Our target was the UPF0235 protein C4545_03515 from Anaerolineaceae, or possibly one domain of it, and our binder was a nanobody. The site lay mainly on the target's strands and a neighbouring loop. Every structure and outcome here came from a predictive model, and none was tested in the laboratory.

The target sequence was: MNELHIEIKVIPNASKTELIGFMENDVLKIKVKGVPEKGKANQELIRYLEEIFNVKRGAVRIIAGETSRLKHICITGKEKSDLQKLVDRR

The starting nanobody was: QVQLQESGGGLVQPGGSLRLSCAASGSGFIIKYMGWYRQDPGKGRELVALILESGETYYAGSVKGRFTISRDNAKNTVYLEMSSLKPEDTAVYYCNAFIKIVGREAEAFWGQGTQVTVSS

Structure prediction before any mutation:
Amino acid sequence: MNELHIEIKVIPNASKTELIGFMENDVLKIKVKGVPEKGKANQELIRYLEEIFNVKRGAVRIIAGETSRLKHICITGKEKSDLQKLVDRR
Amino acid sequence: QVQLQESGGGLVQPGGSLRLSCAASGSGFIIKYMGWYRQDPGKGRELVALILESGETYYAGSVKGRFTISRDNAKNTVYLEMSSLKPEDTAVYYCNAFIKIVGREAEAFWGQGTQVTVSS
Repeated sequence: MNELHIEIKVIPNASKTELIGFMENDVLKIKVKGVPEKGKANQELIRYLEEIFNVKRGAVRIIAGETSRLKHICITGKEKSDLQKLVDRR
Repeated sequence: QVQLQESGGGLVQPGGSLRLSCAASGSGFIIKYMGWYRQDPGKGRELVALILESGETYYAGSVKGRFTISRDNAKNTVYLEMSSLKPEDTAVYYCNAFIKIVGREAEAFWGQGTQVTVSS
């Protein structure tokens, strides 16, 4: 089974969660909406990625950078071409 | 200040083997993962292998069974044992580390790259 590995730069406390596009070195920039409970920003990011990649719960994992704006994400069942299609449609 | 030093690249024949090394130097940091990416000219970097702080490993499908990543925590050094090399493995290989420096957010660090060429 394929696994997609992405580095994501998070912009926190946005008005809504949205994919912005690529930065240099294939880093993906995503705004994440502000959430009332501390520690819930990662859950919102995961929910969003599950939605836009159309994958089931558990397919998106934060591999590193849980407390950092730069995160390494693994998505089971996807590959780089899937990511490119999403960015191209924006 | 953290610096990554790669070594071990070169020219080999198909079916050959190479061992890449990458050492992180400096102090006051914790390495969350280290690994290797590779890049053809004009393309983005693609993941080859990662090893996490926990020891868990990830490999690209194209190298599974042929490459092995390992780590020497005492030396802050990662190794990539490459065997059964193919012409399509030809690329510049970059060491990558995700590092938490005291008082700062964790950041990604990259080596300068080492050329691996697989050709008869």

Residues were numbered sequentially along each chain, without an antibody scheme. At the outset, the nanobody's Tyr33, Leu47 and Tyr58 met the target's strands, while Phe98 and Glu105 reached the loop running from the target's Gly65 to Arg69. Each candidate was built on, and compared with, the best design so far, which I'll call the template.

We began in CDR1. The Y33I variant was a keeper, predicted to bind the target better. Tyr33 had hydrogen-bonded to the target's Glu7 and His72 and rested against Ala64 and His72. Isoleucine gave up the bonds but kept the packing. Around it, the binder's Leu50 and Phe98 gained contacts, while Tyr58 left the target's Arg61 and Ile63. Perhaps a compact, nonpolar side chain let the surfaces settle together. This became the template.

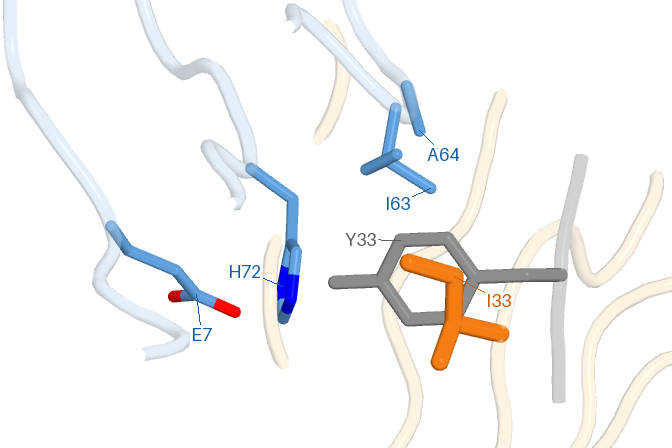
Y33I beside the target's Glu7, Ile63, Ala64 and His72, with the old side chain gray, the new one orange and target residues blue. Only one of the repeated predictions is pictured each time, with dashes for its possible hydrogen bonds; only those that persist from model to model count as bonds in the text.

After I33S together with Y58N, in CDR2, predicted binding deteriorated sharply. Ile33 had packed against the target's Ala64 and His72, and Tyr58 against Glu3 and His5, but this candidate could not be docked reliably. Smaller, polar residues plausibly left both patches uncovered, though the two effects could not be separated.

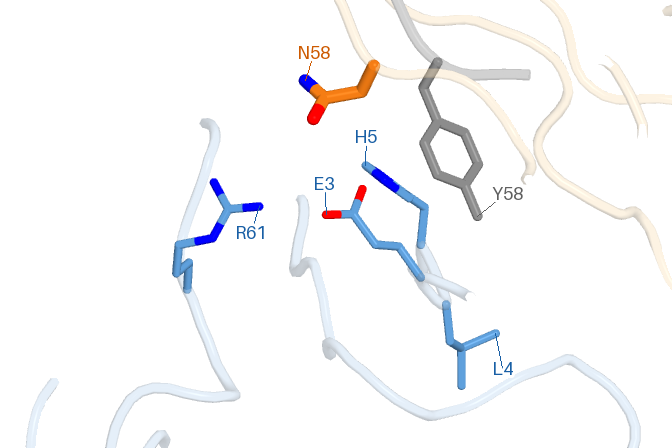
Y58N with the target's Glu3, Leu4, His5 and Arg61.

Per the model, A108H in CDR3 probably impaired recognition severely. Ala108 had only grazed the target's Glu7 and Leu70, and with histidine no trustworthy complex emerged. That light contact may have marked a gap too narrow for a ring.

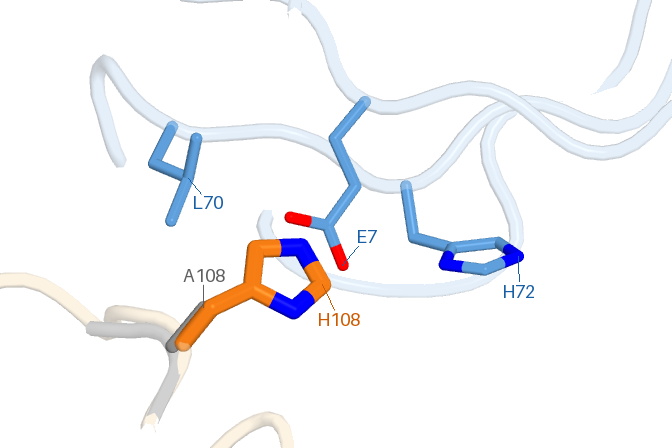
A108H laid onto the template's pose, near the target's Glu7, Leu70 and His72.

The variant pairing F98M and E105D, both in CDR3, brought no predicted gain or loss. Phe98 had covered the target's Glu7, Ala64, Gly65, Leu70, Lys71 and His72; methionine, flexible and still nonpolar, kept all but Glu7 and Gly65. Asp105 preserved glutamate's hydrogen bond to the backbone of the target's Arg69, lost the packing there, and bonded to Ser68. The binder's Tyr58 also regained Arg61 and Ile63. These changes may have cancelled, and the template stayed.

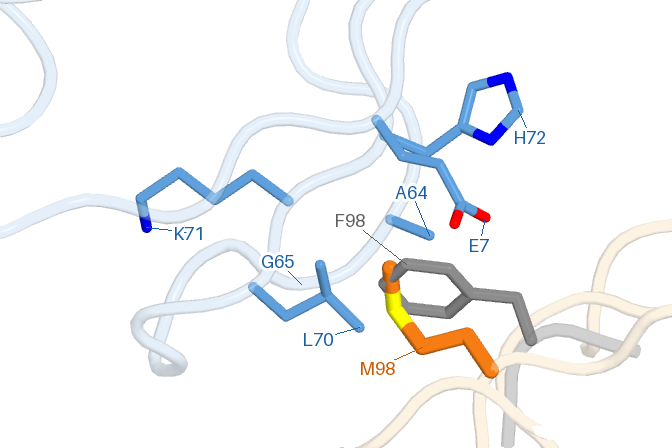
F98M among the target's Glu7, Ala64, Gly65, Leu70, Lys71 and His72.

Modelled binding after Y58V fell steeply. Tyrosine had lain across the target's Glu3 and His5, whereas valine yielded no dependable pose. A short, branched side chain probably could not replace the ring's reach and flat face.

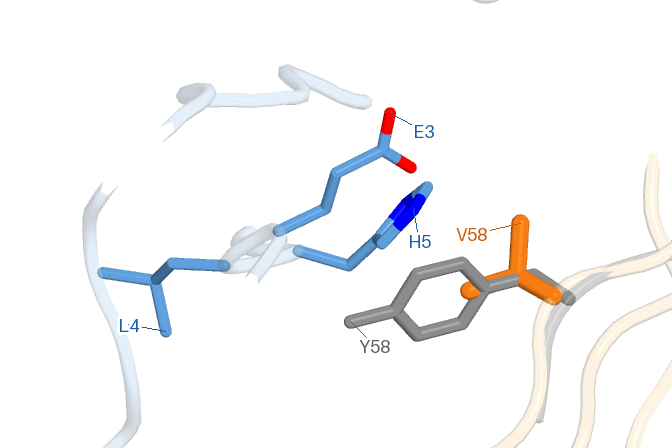
Y58V superimposed on the template's pose, by the target's Glu3, Leu4 and His5.

According to the model, L50E in CDR2 combined with F98L probably damaged recognition badly, leaving the binder's placement uncertain. Leu50 had touched the target's His5, and Phe98 the broad patch around Leu70. Burying a charge could have been costly, as could shrinking the ring to a leucine, but neither was tested alone.

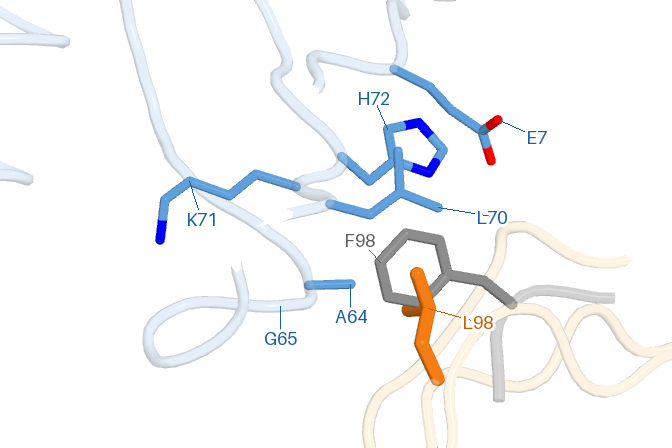
F98L with the target's Glu7, Ala64, Gly65, Leu70, Lys71 and His72.

The Y58H variant earned its place, with better predicted binding. Where tyrosine had simply packed on the target's Glu3 and His5, histidine hydrogen-bonded to Glu3 and still leaned on His5. The binder's Ile33 also reached Ile63 and its Glu56 formed a salt bridge with Arg61, although Trp110 lost the target's Asn25. A ring able to donate a hydrogen bond seemed to suit this polar patch. The template now carried Ile33 and His58.

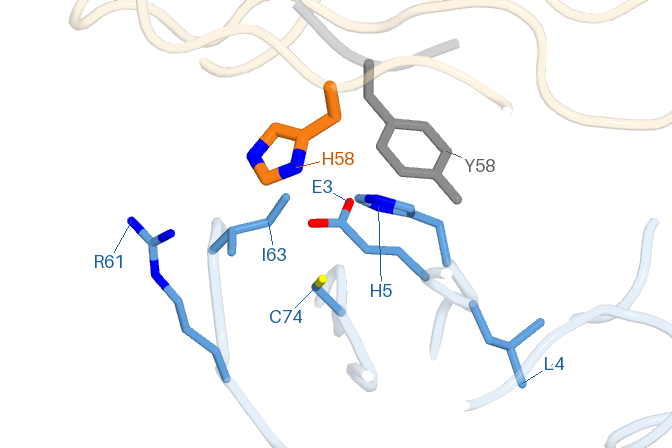
Y58H alongside the target's Glu3, Leu4, His5, Arg61, Ile63 and Cys74.

With L52Q in CDR2, expected binding deteriorated greatly. Leu52 had packed against the target's Ile63, and glutamine produced no credible arrangement. A polar amide was presumably a poor partner for that hydrocarbon side chain.

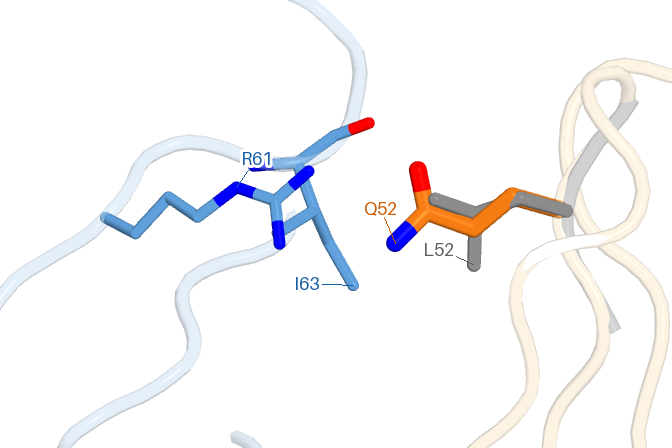
L52Q placed on the template's pose, near the target's Arg61 and Ile63.

Per the model, A108P probably weakened recognition. Proline turned alanine's faint contact with the target's Leu70 into proper packing, but the binder's Glu105 lost its salt bridge to Arg69. Proline restricts the backbone, so it may have reshaped CDR3 at its neighbour's expense.

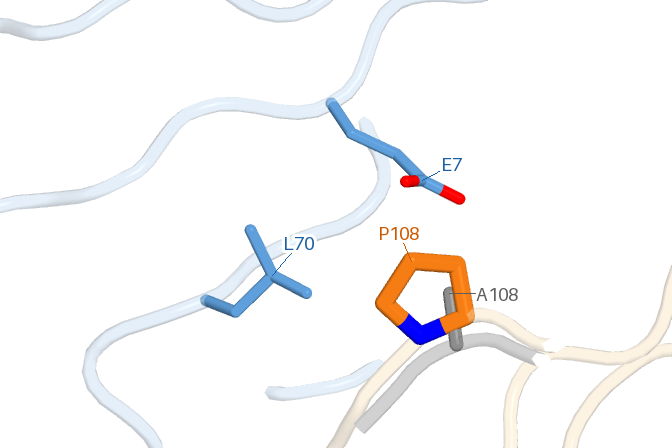
A108P next to the target's Glu7 and Leu70.

The L52F variant was one to drop, predicted to bind far worse. Leucine's contact with the target's Ile63 gave way to an unreliable pose. Since glutamine had also fared badly, this position appeared to need leucine's size and shape as well as its nonpolar character.

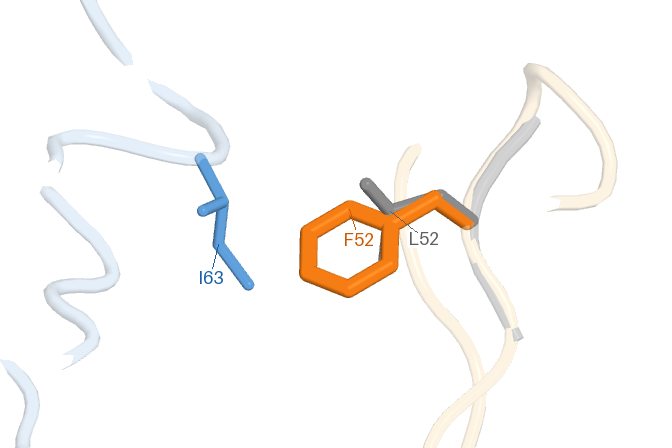
L52F overlaid on the template's pose, facing the target's Ile63.

Predicted binding after A106V in CDR3 declined. Valine kept alanine's backbone hydrogen bond to the target's Ser68 and added packing against it, while the binder's Phe98 slipped off Gly65. Branching close to the backbone may have nudged the loop, outweighing the added contact.

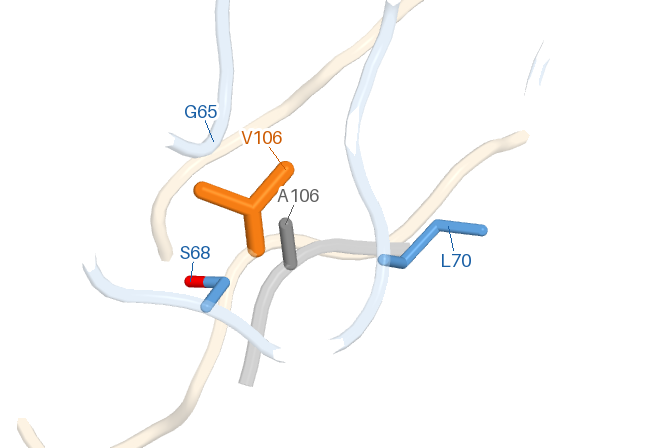
A106V near the target's Gly65, Ser68 and Leu70.

In the model, I33T probably hurt recognition a great deal. Ile33 had packed on the target's Ile63, Ala64 and His72, and threonine gave no convincing complex. Threonine is branched too, but smaller and more polar, which suggested that this spot needed enough nonpolar bulk.

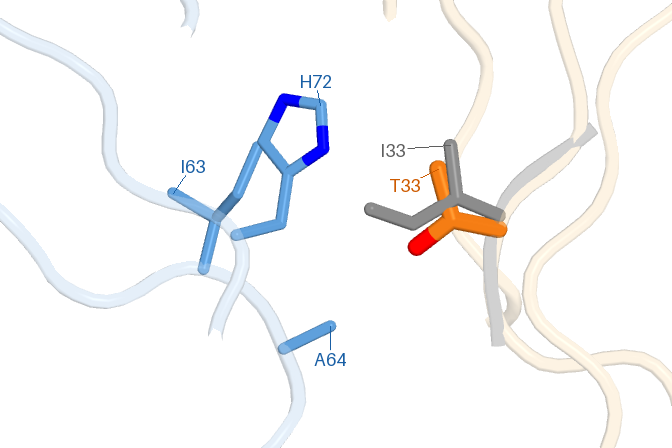
I33T laid onto the template's pose, by the target's Ile63, Ala64 and His72.

The E105W variant was a discard, expected to bind much worse. Glutamate had held the target's Arg69 through both a backbone hydrogen bond and a salt bridge. With tryptophan, which is bulky and uncharged, the docking became uncertain. Aspartate had been tolerated in a pair, consistent with a preference for an acid here.

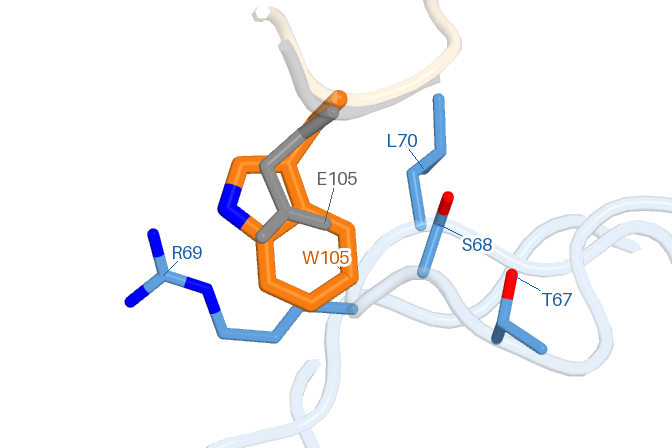
E105W superimposed on the template's pose, along the target's Thr67, Ser68, Arg69 and Leu70.

Following L50Y with F98W, modelled binding deteriorated drastically, and no pose could be trusted. Both mutations enlarged residues that already touched the target, Leu50 at His5 and Phe98 around Leu70. Crowding was a reasonable explanation, though either could have been responsible.

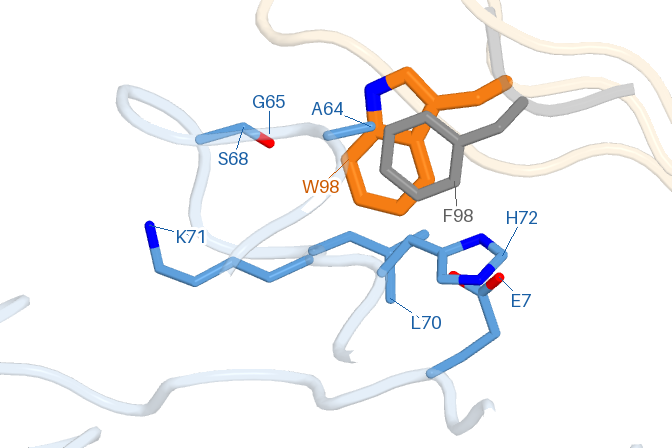
F98W amid the target's Glu7, Ala64, Gly65, Ser68, Leu70, Lys71 and His72.

Per the model, E107P in CDR3 probably impaired recognition heavily. Glutamate had merely brushed the target's Leu70, and proline only skimmed Leu70 and Glu7. The losses came elsewhere: the binder's Ala106 lost its backbone bond to Ser68, and Phe98 left Gly65. A residue with little direct contact could apparently still matter to the loop's shape.

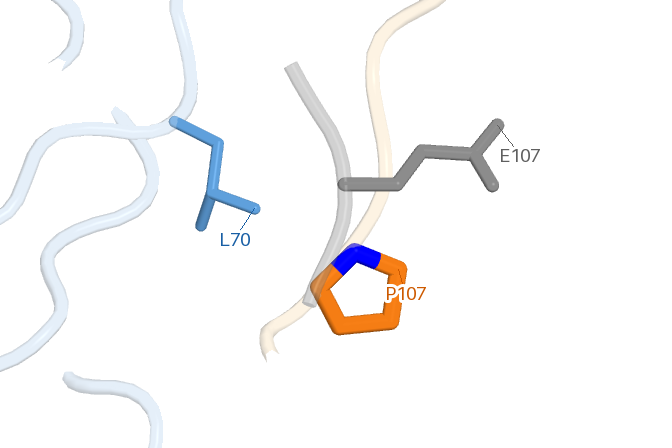
E107P beside the target's Leu70.

The A106D variant was worth keeping, with stronger predicted binding. Aspartate retained the backbone bond to the target's Ser68 and packed against it. The binder's Glu105 gained a hydrogen bond to Ser68, while Phe98 lost Glu7. Valine had added the same packing, so packing alone did not explain the gain. An acid may have better suited a target loop bearing serine and arginine, although no salt bridge from Asp106 appeared. Asp106 joined the template.

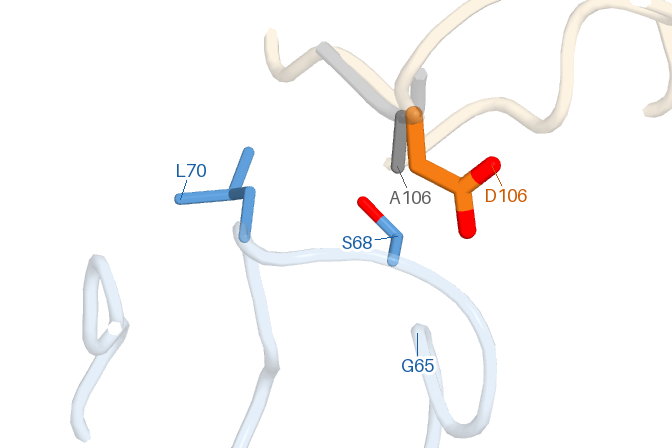
A106D near the target's Gly65, Ser68 and Leu70.

After H58Y together with A108S, computed binding improved. The restored tyrosine packed on the target's Glu3 and His5 and hydrogen-bonded to the backbone of Glu3, while the binder's Glu56 lost its salt bridge to Arg61. Serine converted alanine's glancing contact with the target's Glu7 into a hydrogen bond. A small hydroxyl plausibly fitted where histidine and proline had not, but neither mutation could claim the credit alone. Both were carried forward.

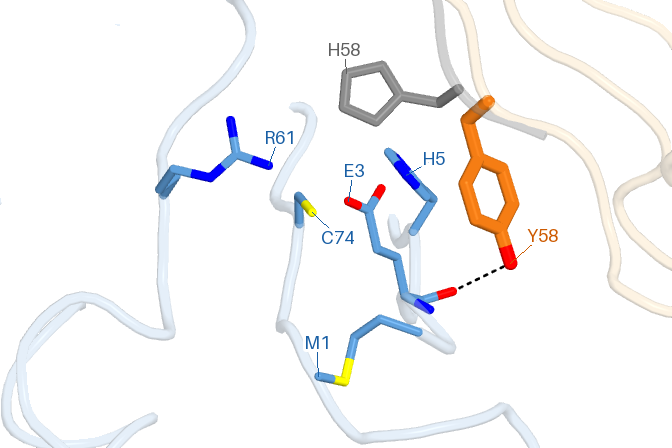
H58Y with the target's Met1, Glu3, His5, Arg61 and Cys74.

That candidate was the best overall. It differed from the start by Y33I, A106D and A108S, had a confidently modelled interface, and was predicted to bind far better.

Its sequence was: QVQLQESGGGLVQPGGSLRLSCAASGSGFIIKIMGWYRQDPGKGRELVALILESGETYYAGSVKGRFTISRDNAKNTVYLEMSSLKPEDTAVYYCNAFIKIVGREDESFWGQGTQVTVSS

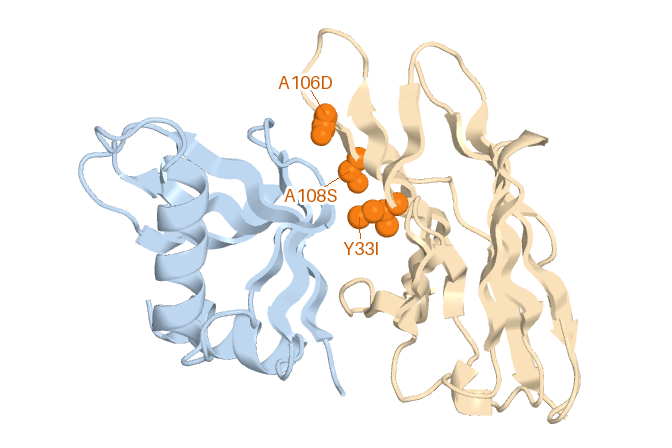
The whole final complex, with the target pale blue, the binder pale orange and side chains differing from the start as orange spheres.

So what did this target want? The predictions favored a closely fitted nonpolar centre: the binder's Ile33 and Leu52 against the target's Ile63, Leu47 and Leu50 against His5, and Phe98 across the patch from Ala64 to His72, where methionine was tolerated in a pair. Around that centre they favored polar partners: tyrosine or histidine at binder position 58 for the target's Glu3 and His5, acids at 105 and 106 for the Ser68 and Arg69 loop, and a small residue such as serine at 108 facing Glu7.

They argued against small polar residues at binder position 33, an amide or a ring at 52, valine at 58 or 106, bulky rings at 105 or 108, and proline at 107 or 108. Added packing was favored only when the surrounding interface could accommodate it.